The target is a transporter-associated domain-containing protein from Cyanophyceae: MIAFEVYLNGEKLCTAGLRDLSVLTAILNWRQRQADAPAANPEELDAEDFRLYVGGMLNIAEGSREFLRWLDLNLEVGDEITIKIADANTVDIPIRREKVELNFSPRK

The starting design is an 89-residue minibinder: SSAESIALIKELLDKVKENPKLTITRNVELGGFKGEATVFVKNGRLWVELTVGDTELSGSVPRKDRNAVPKLAMVVPDFDVKLKRIKAQ

The predicted pose of the binder on its target:
């Protein structure tokens, strides 16, 4: 099955995948906060926020989705991420699964 | 392009999660159809509403969910593929 093999600084962290995923994604974000952003909530804020999220989504039914998460990491300058696209025989169990209902309305 | 619209919607989700007083609407193109995406916070939840062609999709997750943005963002490429299939018919 298609999977992401994910490494941080040469250490393998996971093999993320599941049969019949609609989406498998890895997102590396940097969020730089402006010093004078008065609408921002300061309680959970860092000056820089590097994050790696690895997750997926299943279609269960037309209005039903299941979200899967393998990784949610804070990173820092100097970290190296390697993501290999692989055809894996085995994958890791996601650390979280959450079913969510959506409003999907095809008019025709 | 769909890729540009998917990236735009993720940017809107990031902005609105950080500034929950914002409501942002932008033109998008998904699956070869034109439409609009609206992103906002309501009752502690981060929302996306997509009206594209003749199809509407909306969904929300708790705003305080550390992964609210990637969860909602994953819906968009799946919706894009579904719209492409409709266009091809």
């Amino acid at each position: 099955m298609i999977a992401f093999e994910v490494y941080l600084n040469g250490e393998k962290l996971c093999t993320a995948g599941l049969r019949d995923l609609s989406v498998l994604t890895a997102i590396l974000n940097w969020r730089q906060r402006q010093a004078d952003a008065p609408a921002a909530n300061p309680e959970e804020l860092d000056a820089e926020d590097f994050r790696l999220y690895v997750g997926g989504m299943l279609n269960i039914a037309e209005g039903s989705r299941e979200f899967l998460r393998w990784l949610d990491l804070n990173l820092e300058v100097g970290d190296e991420i390697t993501i290999k696209i692989a055809d894996a025989n085995t994958v890791d169990i996601p650390i979280r699964r959450e079913k969510v209902e959506l409003n999907f309305s095809p008019r025709k | 392009s769909s890729a540009e619209s998917i990236a735009l919607i993720k940017e809107l989700l990031d902005k609105v999660k950080e500034n929950p007083k914002l409501t942002i609407t932008r033109n998008v193109e998904l699956g070869g159809f034109k439409g609009e995406a609206t992103v906002f916070v309501k009752n502690g939840r981060l929302w996306v509403e997509l009206t594209v062609g003749d199809t509407e999709l909306s969904g929300s997750v708790p705003r305080k969910d550390r992964n609210a943005v990637p969860k909602l963002a994953m819906v968009v490429p799946d919706f894009d593929v579904k719209l492409k299939r409709i266009k091809a018919q």

The site is built mostly from target strands. The binder's second helix lies across target V23, Y53, M57 and F67, while its fourth strand and the preceding loop pair with the target backbone at N103, S105 and R107. All structures and outcomes here come from computation, and none from an assay.

What does T55->W, in the binder's fourth strand, do?

Prediction: The modelled interaction gets much stronger. Threonine rests against target F104 alone, whereas tryptophan also reaches S105 and P106, so its broad ring probably buries more surface. This variant becomes the template, the design on which further substitutions are made.

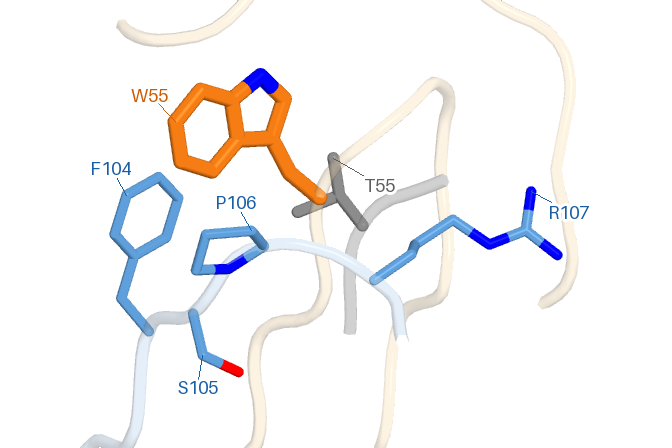
T55->W beside target F104, S105, P106 and R107, with the old side chain gray, the new one orange and the target blue. These views use one predicted model apiece and draw its polar contacts as dashes; some don't hold up in repeat predictions, and the text doesn't count them.

How does the template respond to K17->T in the first helix, E56->K in the fourth strand and L72->E in the second helix?

Prediction: Binding is expected to weaken greatly. K17 had a salt bridge to target E44, E56 lay against target R107, and L72 grazed target F67. Repulsion between K56 and that arginine is plausible, but the variant cannot be placed reliably, leaving the cause open.

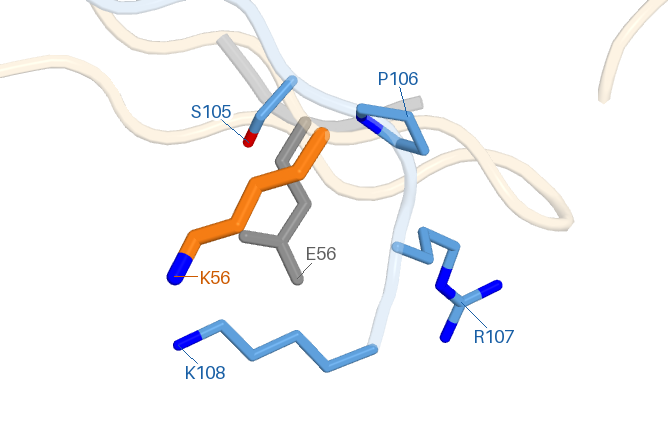
E56->K overlaid on the template's pose, near target S105 to K108.

What about D78->E, a longer acid in the second helix?

Prediction: The variant is predicted to bind far more weakly. Aspartate hydrogen-bonds to target S22 and pairs with target R65. Glutamate keeps the charge, but there is no trustworthy structure to show how it sits in this template.

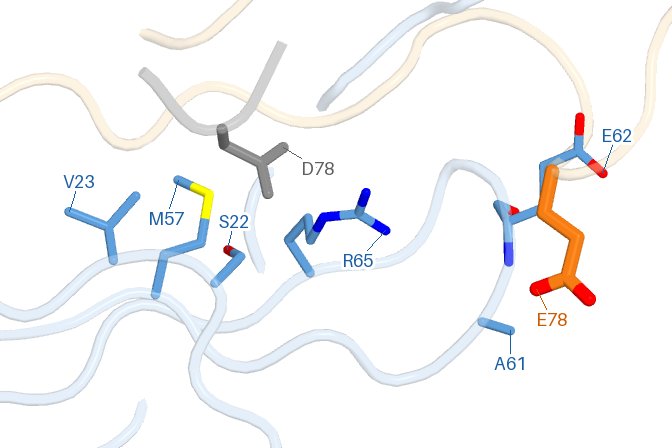
D78->E overlaid on the template's pose, among target S22, M57 and R65.

Does P77->Q, in the same helix, matter?

Prediction: It is predicted to be neutral. Proline and glutamine both touch target V23, and the template keeps its proline.

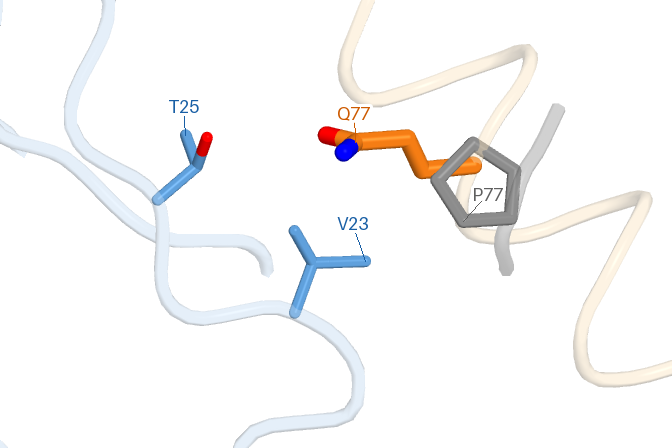
P77->Q beside target V23 and T25.

How does K82->Y fare, further along that helix?

Prediction: It underperforms in silico. Both side chains contact target F104, but tyrosine gives up the salt bridge that lysine makes to target E62 in this template, which may explain the cost.

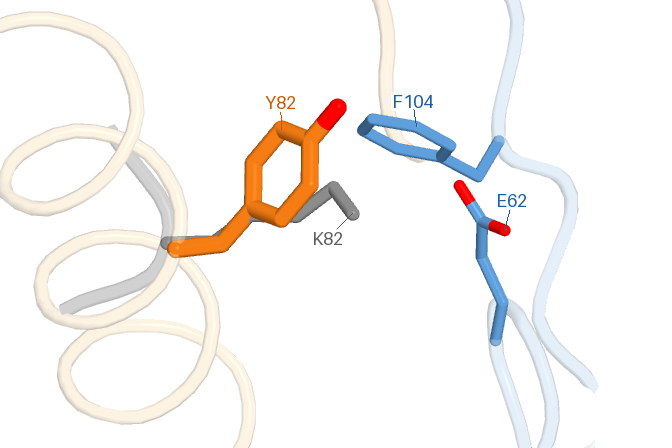
K82->Y with target E62 and F104.

What follows from combining D54->Q, just before the fourth strand, with W55->L and P77->Y?

Prediction: The modelled interaction gets much weaker. Q54 keeps the backbone bond to target R107, and Y77 still meets target V23. Leucine retains target F104 but loses S105 and P106, making the missing tryptophan a likely, though unproven, cause.

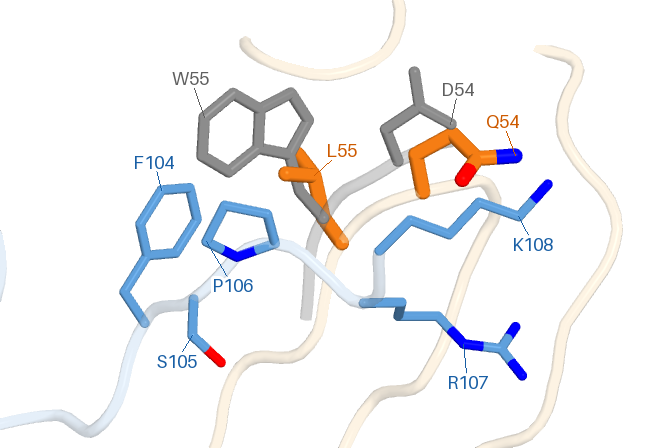
W55->L and D54->Q along target F104 to K108.

What if G59->V in the fourth strand joins D78->E and V81->M in the second helix?

Prediction: The trio is predicted to strengthen binding and becomes the template. Valine settles against target L102, which glycine only skimmed. E78 keeps aspartate's partners and adds a hydrogen bond to target N59, while position 81 has no lasting target contact either way. Since D78->E alone was strongly disfavored, its effect evidently depends on the accompanying substitutions.

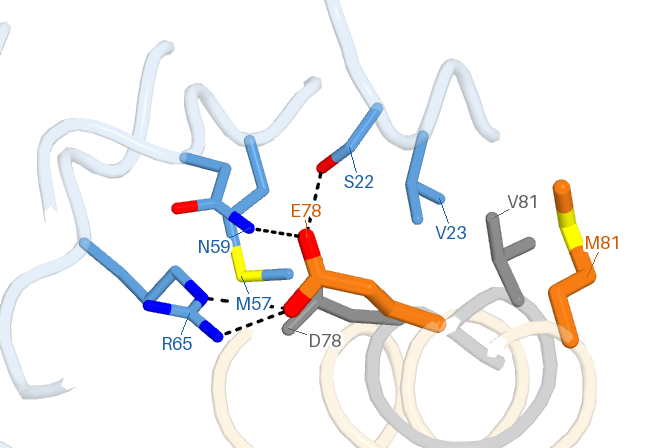
D78->E and V81->M, shown with target S22, M57, N59 and R65.

How do A73->L and P77->Q work together in the second helix?

Prediction: The pair outperforms the template in silico, and both are carried forward. Leucine brushes target I27, where alanine had no steady contact, and position 77 stays at the fringe of target V23. Binder V61 gains contact with target F67, but these small shifts do not clearly explain the result.

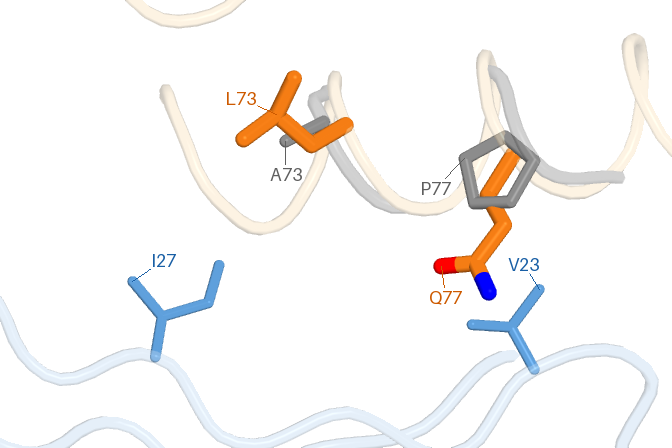
P77->Q and A73->L near target V23 and I27.

What happens with D14->G in the first helix, E56->D in the fourth strand and M74->V in the second helix?

Prediction: The set is predicted to be strongly deleterious. Methionine spans target V23, T25, Y53, G56, M57 and F67, whereas valine reaches only V23 and M57. That loss probably outweighs D56's new salt bridge to target R107. Position 14 makes no steady contact, though glycine could loosen its helix.

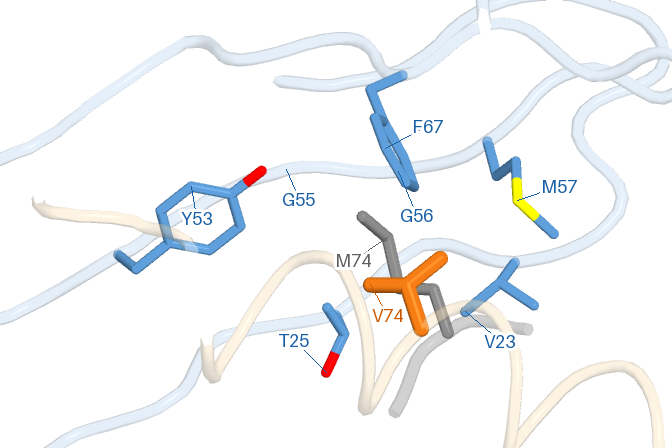
M74->V over target V23, T25, Y53, M57 and F67.

Where do K71->R and E78->P, both in the second helix, lead?

Prediction: Computed binding gets far weaker. Arginine preserves lysine's contacts with target F67 and E98, but approaches the like charge of target R69. Proline trades glutamate's bonds to target S22, N59 and R65 for contact with V23, and may also distort the helix.

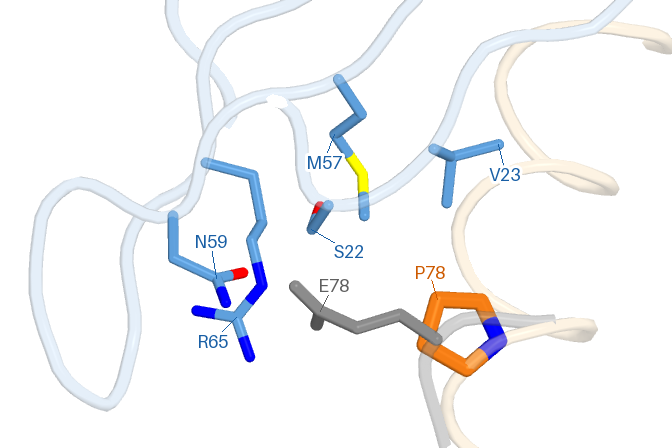
E78->P among target S22, V23, N59 and R65.

And L57->E in the fourth strand, together with E78->L?

Prediction: This variant underperforms by a wide margin in silico. L78 cannot make glutamate's polar bonds and only grazes the target. E57 puts a charge against target F104, where leucine was a natural hydrophobic partner, and binder S58 loses its backbone bond to target N103. Either substitution could be responsible.

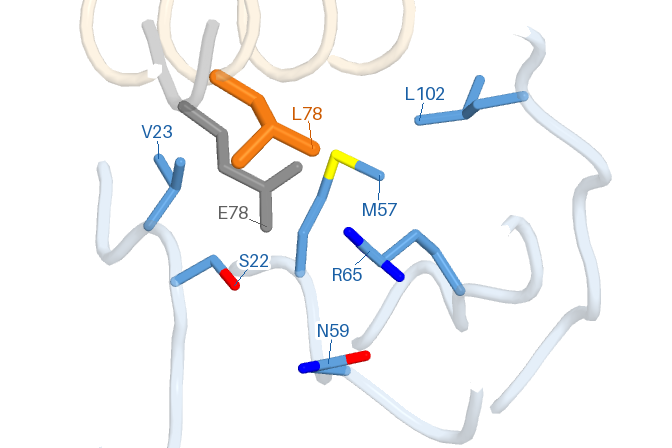
E78->L near target S22, V23, R65 and L102.

What is the effect of R66->I, in the loop before the second helix, plus F79->I within that helix?

Prediction: They are predicted to weaken binding. I66 still touches target R51, but the backbone hydrogen bond to it disappears, as does the salt bridge to target D72. I79 stays on target F104, so the loop's lost polar contacts seem the likelier cause.

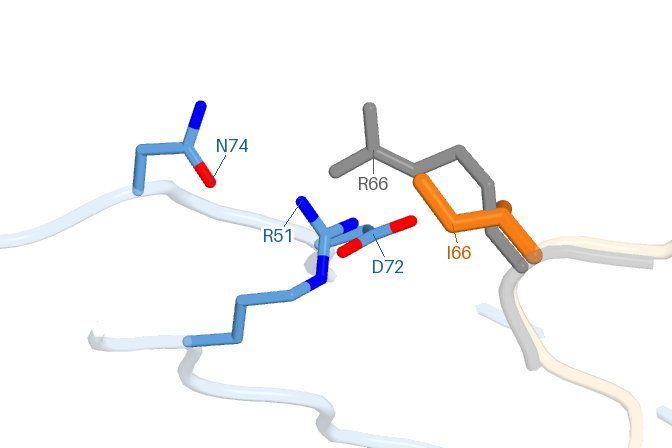
R66->I beside target R51, D72 and N74.

How does a variant with D54->Y, W55->F and K71->I compare?

Prediction: It is predicted to bind much more weakly. Y54 keeps the backbone bond to target R107, and F55 touches target F104, as tryptophan does in this template. I71 retains target F67 but loses the salt bridge to E98. The missing charge and the smaller ring at 55 may both contribute.

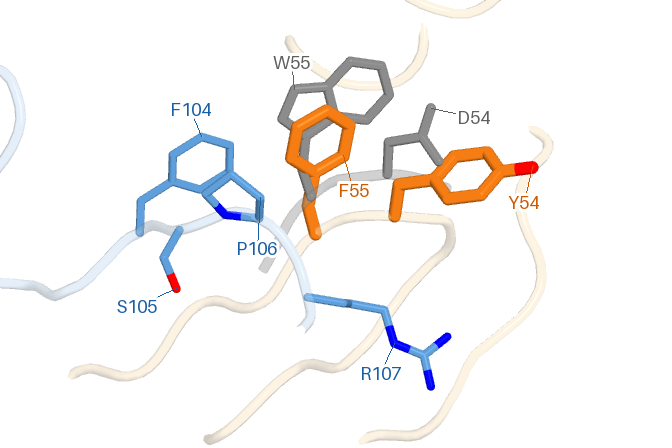
W55->F and D54->Y along target F104 to R107.

Does S58->T, in the fourth strand, shift anything?

Prediction: The modelled interaction is essentially unchanged, and serine stays. This position bonds to target N103 through its backbone, which threonine does too.

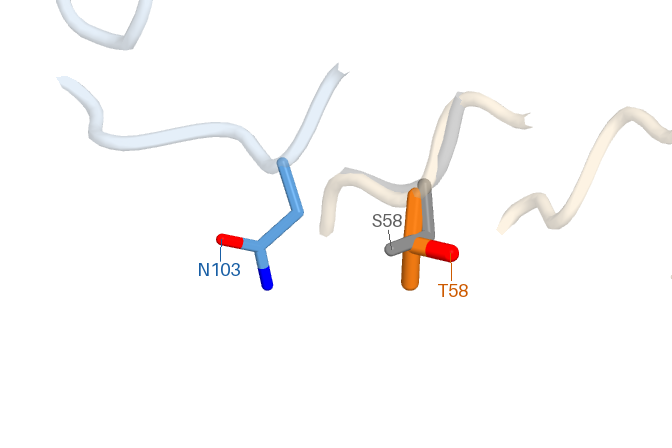
S58->T opposite target N103.

What if S58->T comes with K10->T in the first helix and N67->L in the loop before the second?

Prediction: The combination is predicted to be deleterious. T10 loses lysine's hydrogen bond to target N29. L67 lies against target Y53 and R69 but cannot replace asparagine's hydrogen bonds to R51 and D72. With S58->T neutral alone, these polar losses are the probable cause.

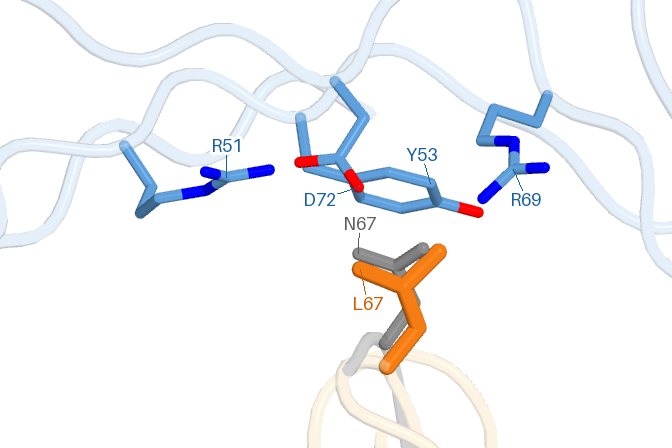
N67->L among target R51, Y53, R69 and D72.

What comes of D54->F, K71->D and K82->L?

Prediction: The modelled interaction gets weaker. F54 keeps its backbone bond and L82 remains on target F104. D71 gains a hydrogen bond to target Y53, but replaces the salt bridge to target E98 with facing negative charges, a plausible penalty.

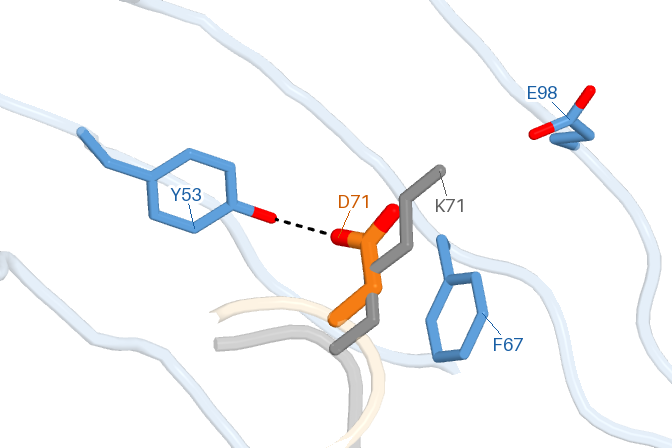
K71->D with target Y53, F67 and E98.

What does E78->P do by itself?

Prediction: It is predicted to weaken binding sharply. The bonds to target S22, N59 and R65 vanish again, and binder V75 loses contact with target M57. Proline is thus enough for a large loss without K71->R.

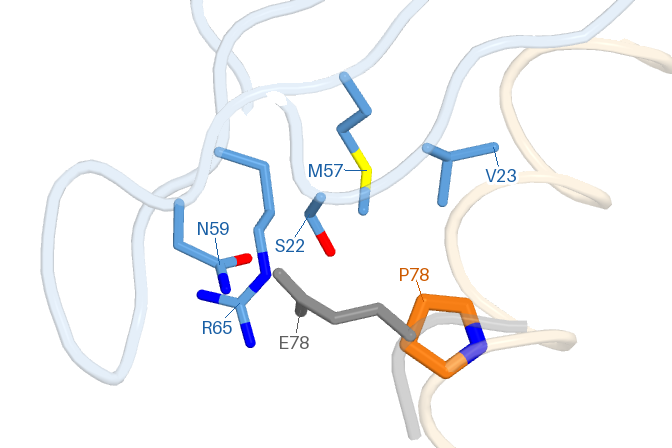
E78->P facing target S22, M57, N59 and R65.

How about K82->M?

Prediction: Expected binding stays about level, so the template stands. Methionine keeps contact with target F104 and removes a positive charge near target R65. Lysine no longer pairs with target E62 in this template, so there may be little to lose.

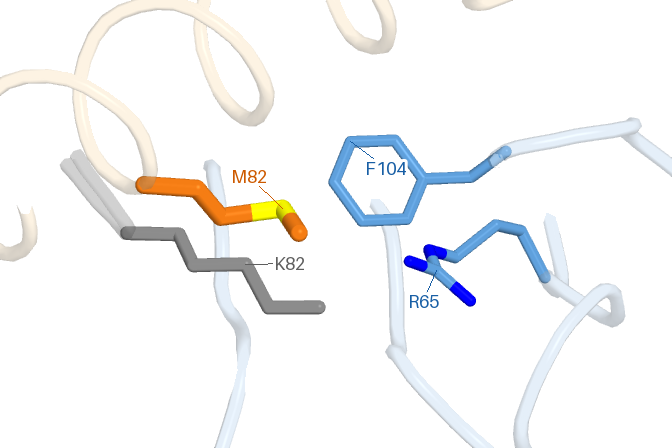
K82->M beside target R65 and F104.

And a shorter side chain there, K82->V?

Prediction: This is also predicted to be neutral and is not kept. Valine hardly reaches target F104, suggesting that lysine's contact there contributes little.

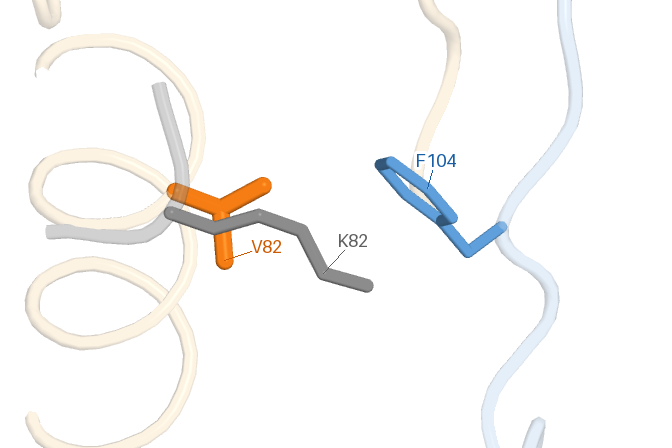
K82->V near target F104.

The best design overall carries T55->W, G59->V, A73->L, P77->Q, D78->E and V81->M, and is predicted to bind far more tightly than the start, with a confidently modelled interface: SSAESIALIKELLDKVKENPKLTITRNVELGGFKGEATVFVKNGRLWVELTVGDWELSVSVPRKDRNAVPKLLMVVQEFDMKLKRIKAQ

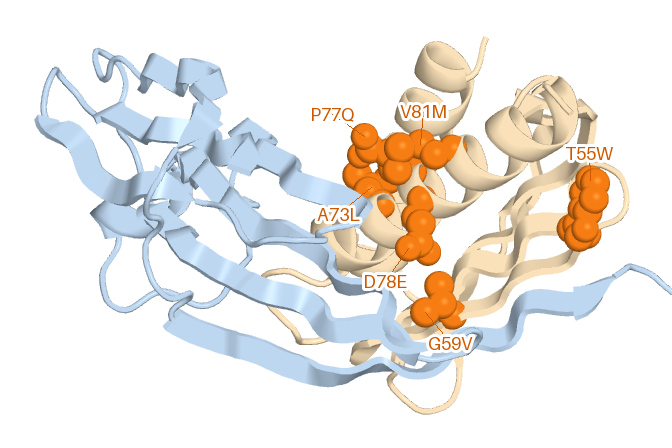
The final complex, with the target pale blue, the binder pale orange and side chains that differ from the start as orange spheres.

The predictions favor a binder that pairs a strand with target N103 to R107 and covers the nearby hydrophobic side chains. Tryptophan at binder position 55, against target F104, is the clearest single gain. Binder L57 and F79 share that ring, and V59 meets target L102. On the second helix, the long hydrophobic M74 appears to anchor the binder across target V23, Y53, M57 and F67.

Around this core, the favored designs keep polar partners: an acid at 78 for target S22 and R65, a positive charge at 71 for target E98, and binder R66 and N67 for target R51 and D72. Glutamate at 78 is favored only in designs that also carry V59 and M81. Binder positions 58, 77 and 82 tolerate some change, although tyrosine at 82 is disfavored where it displaces a salt bridge. The predictions argue directly against proline at 78. Less directly, from combined substitutions, they argue against smaller side chains at 55 or 74, a charge at 57, an acid at 71, and hydrophobic replacements for those polar partners.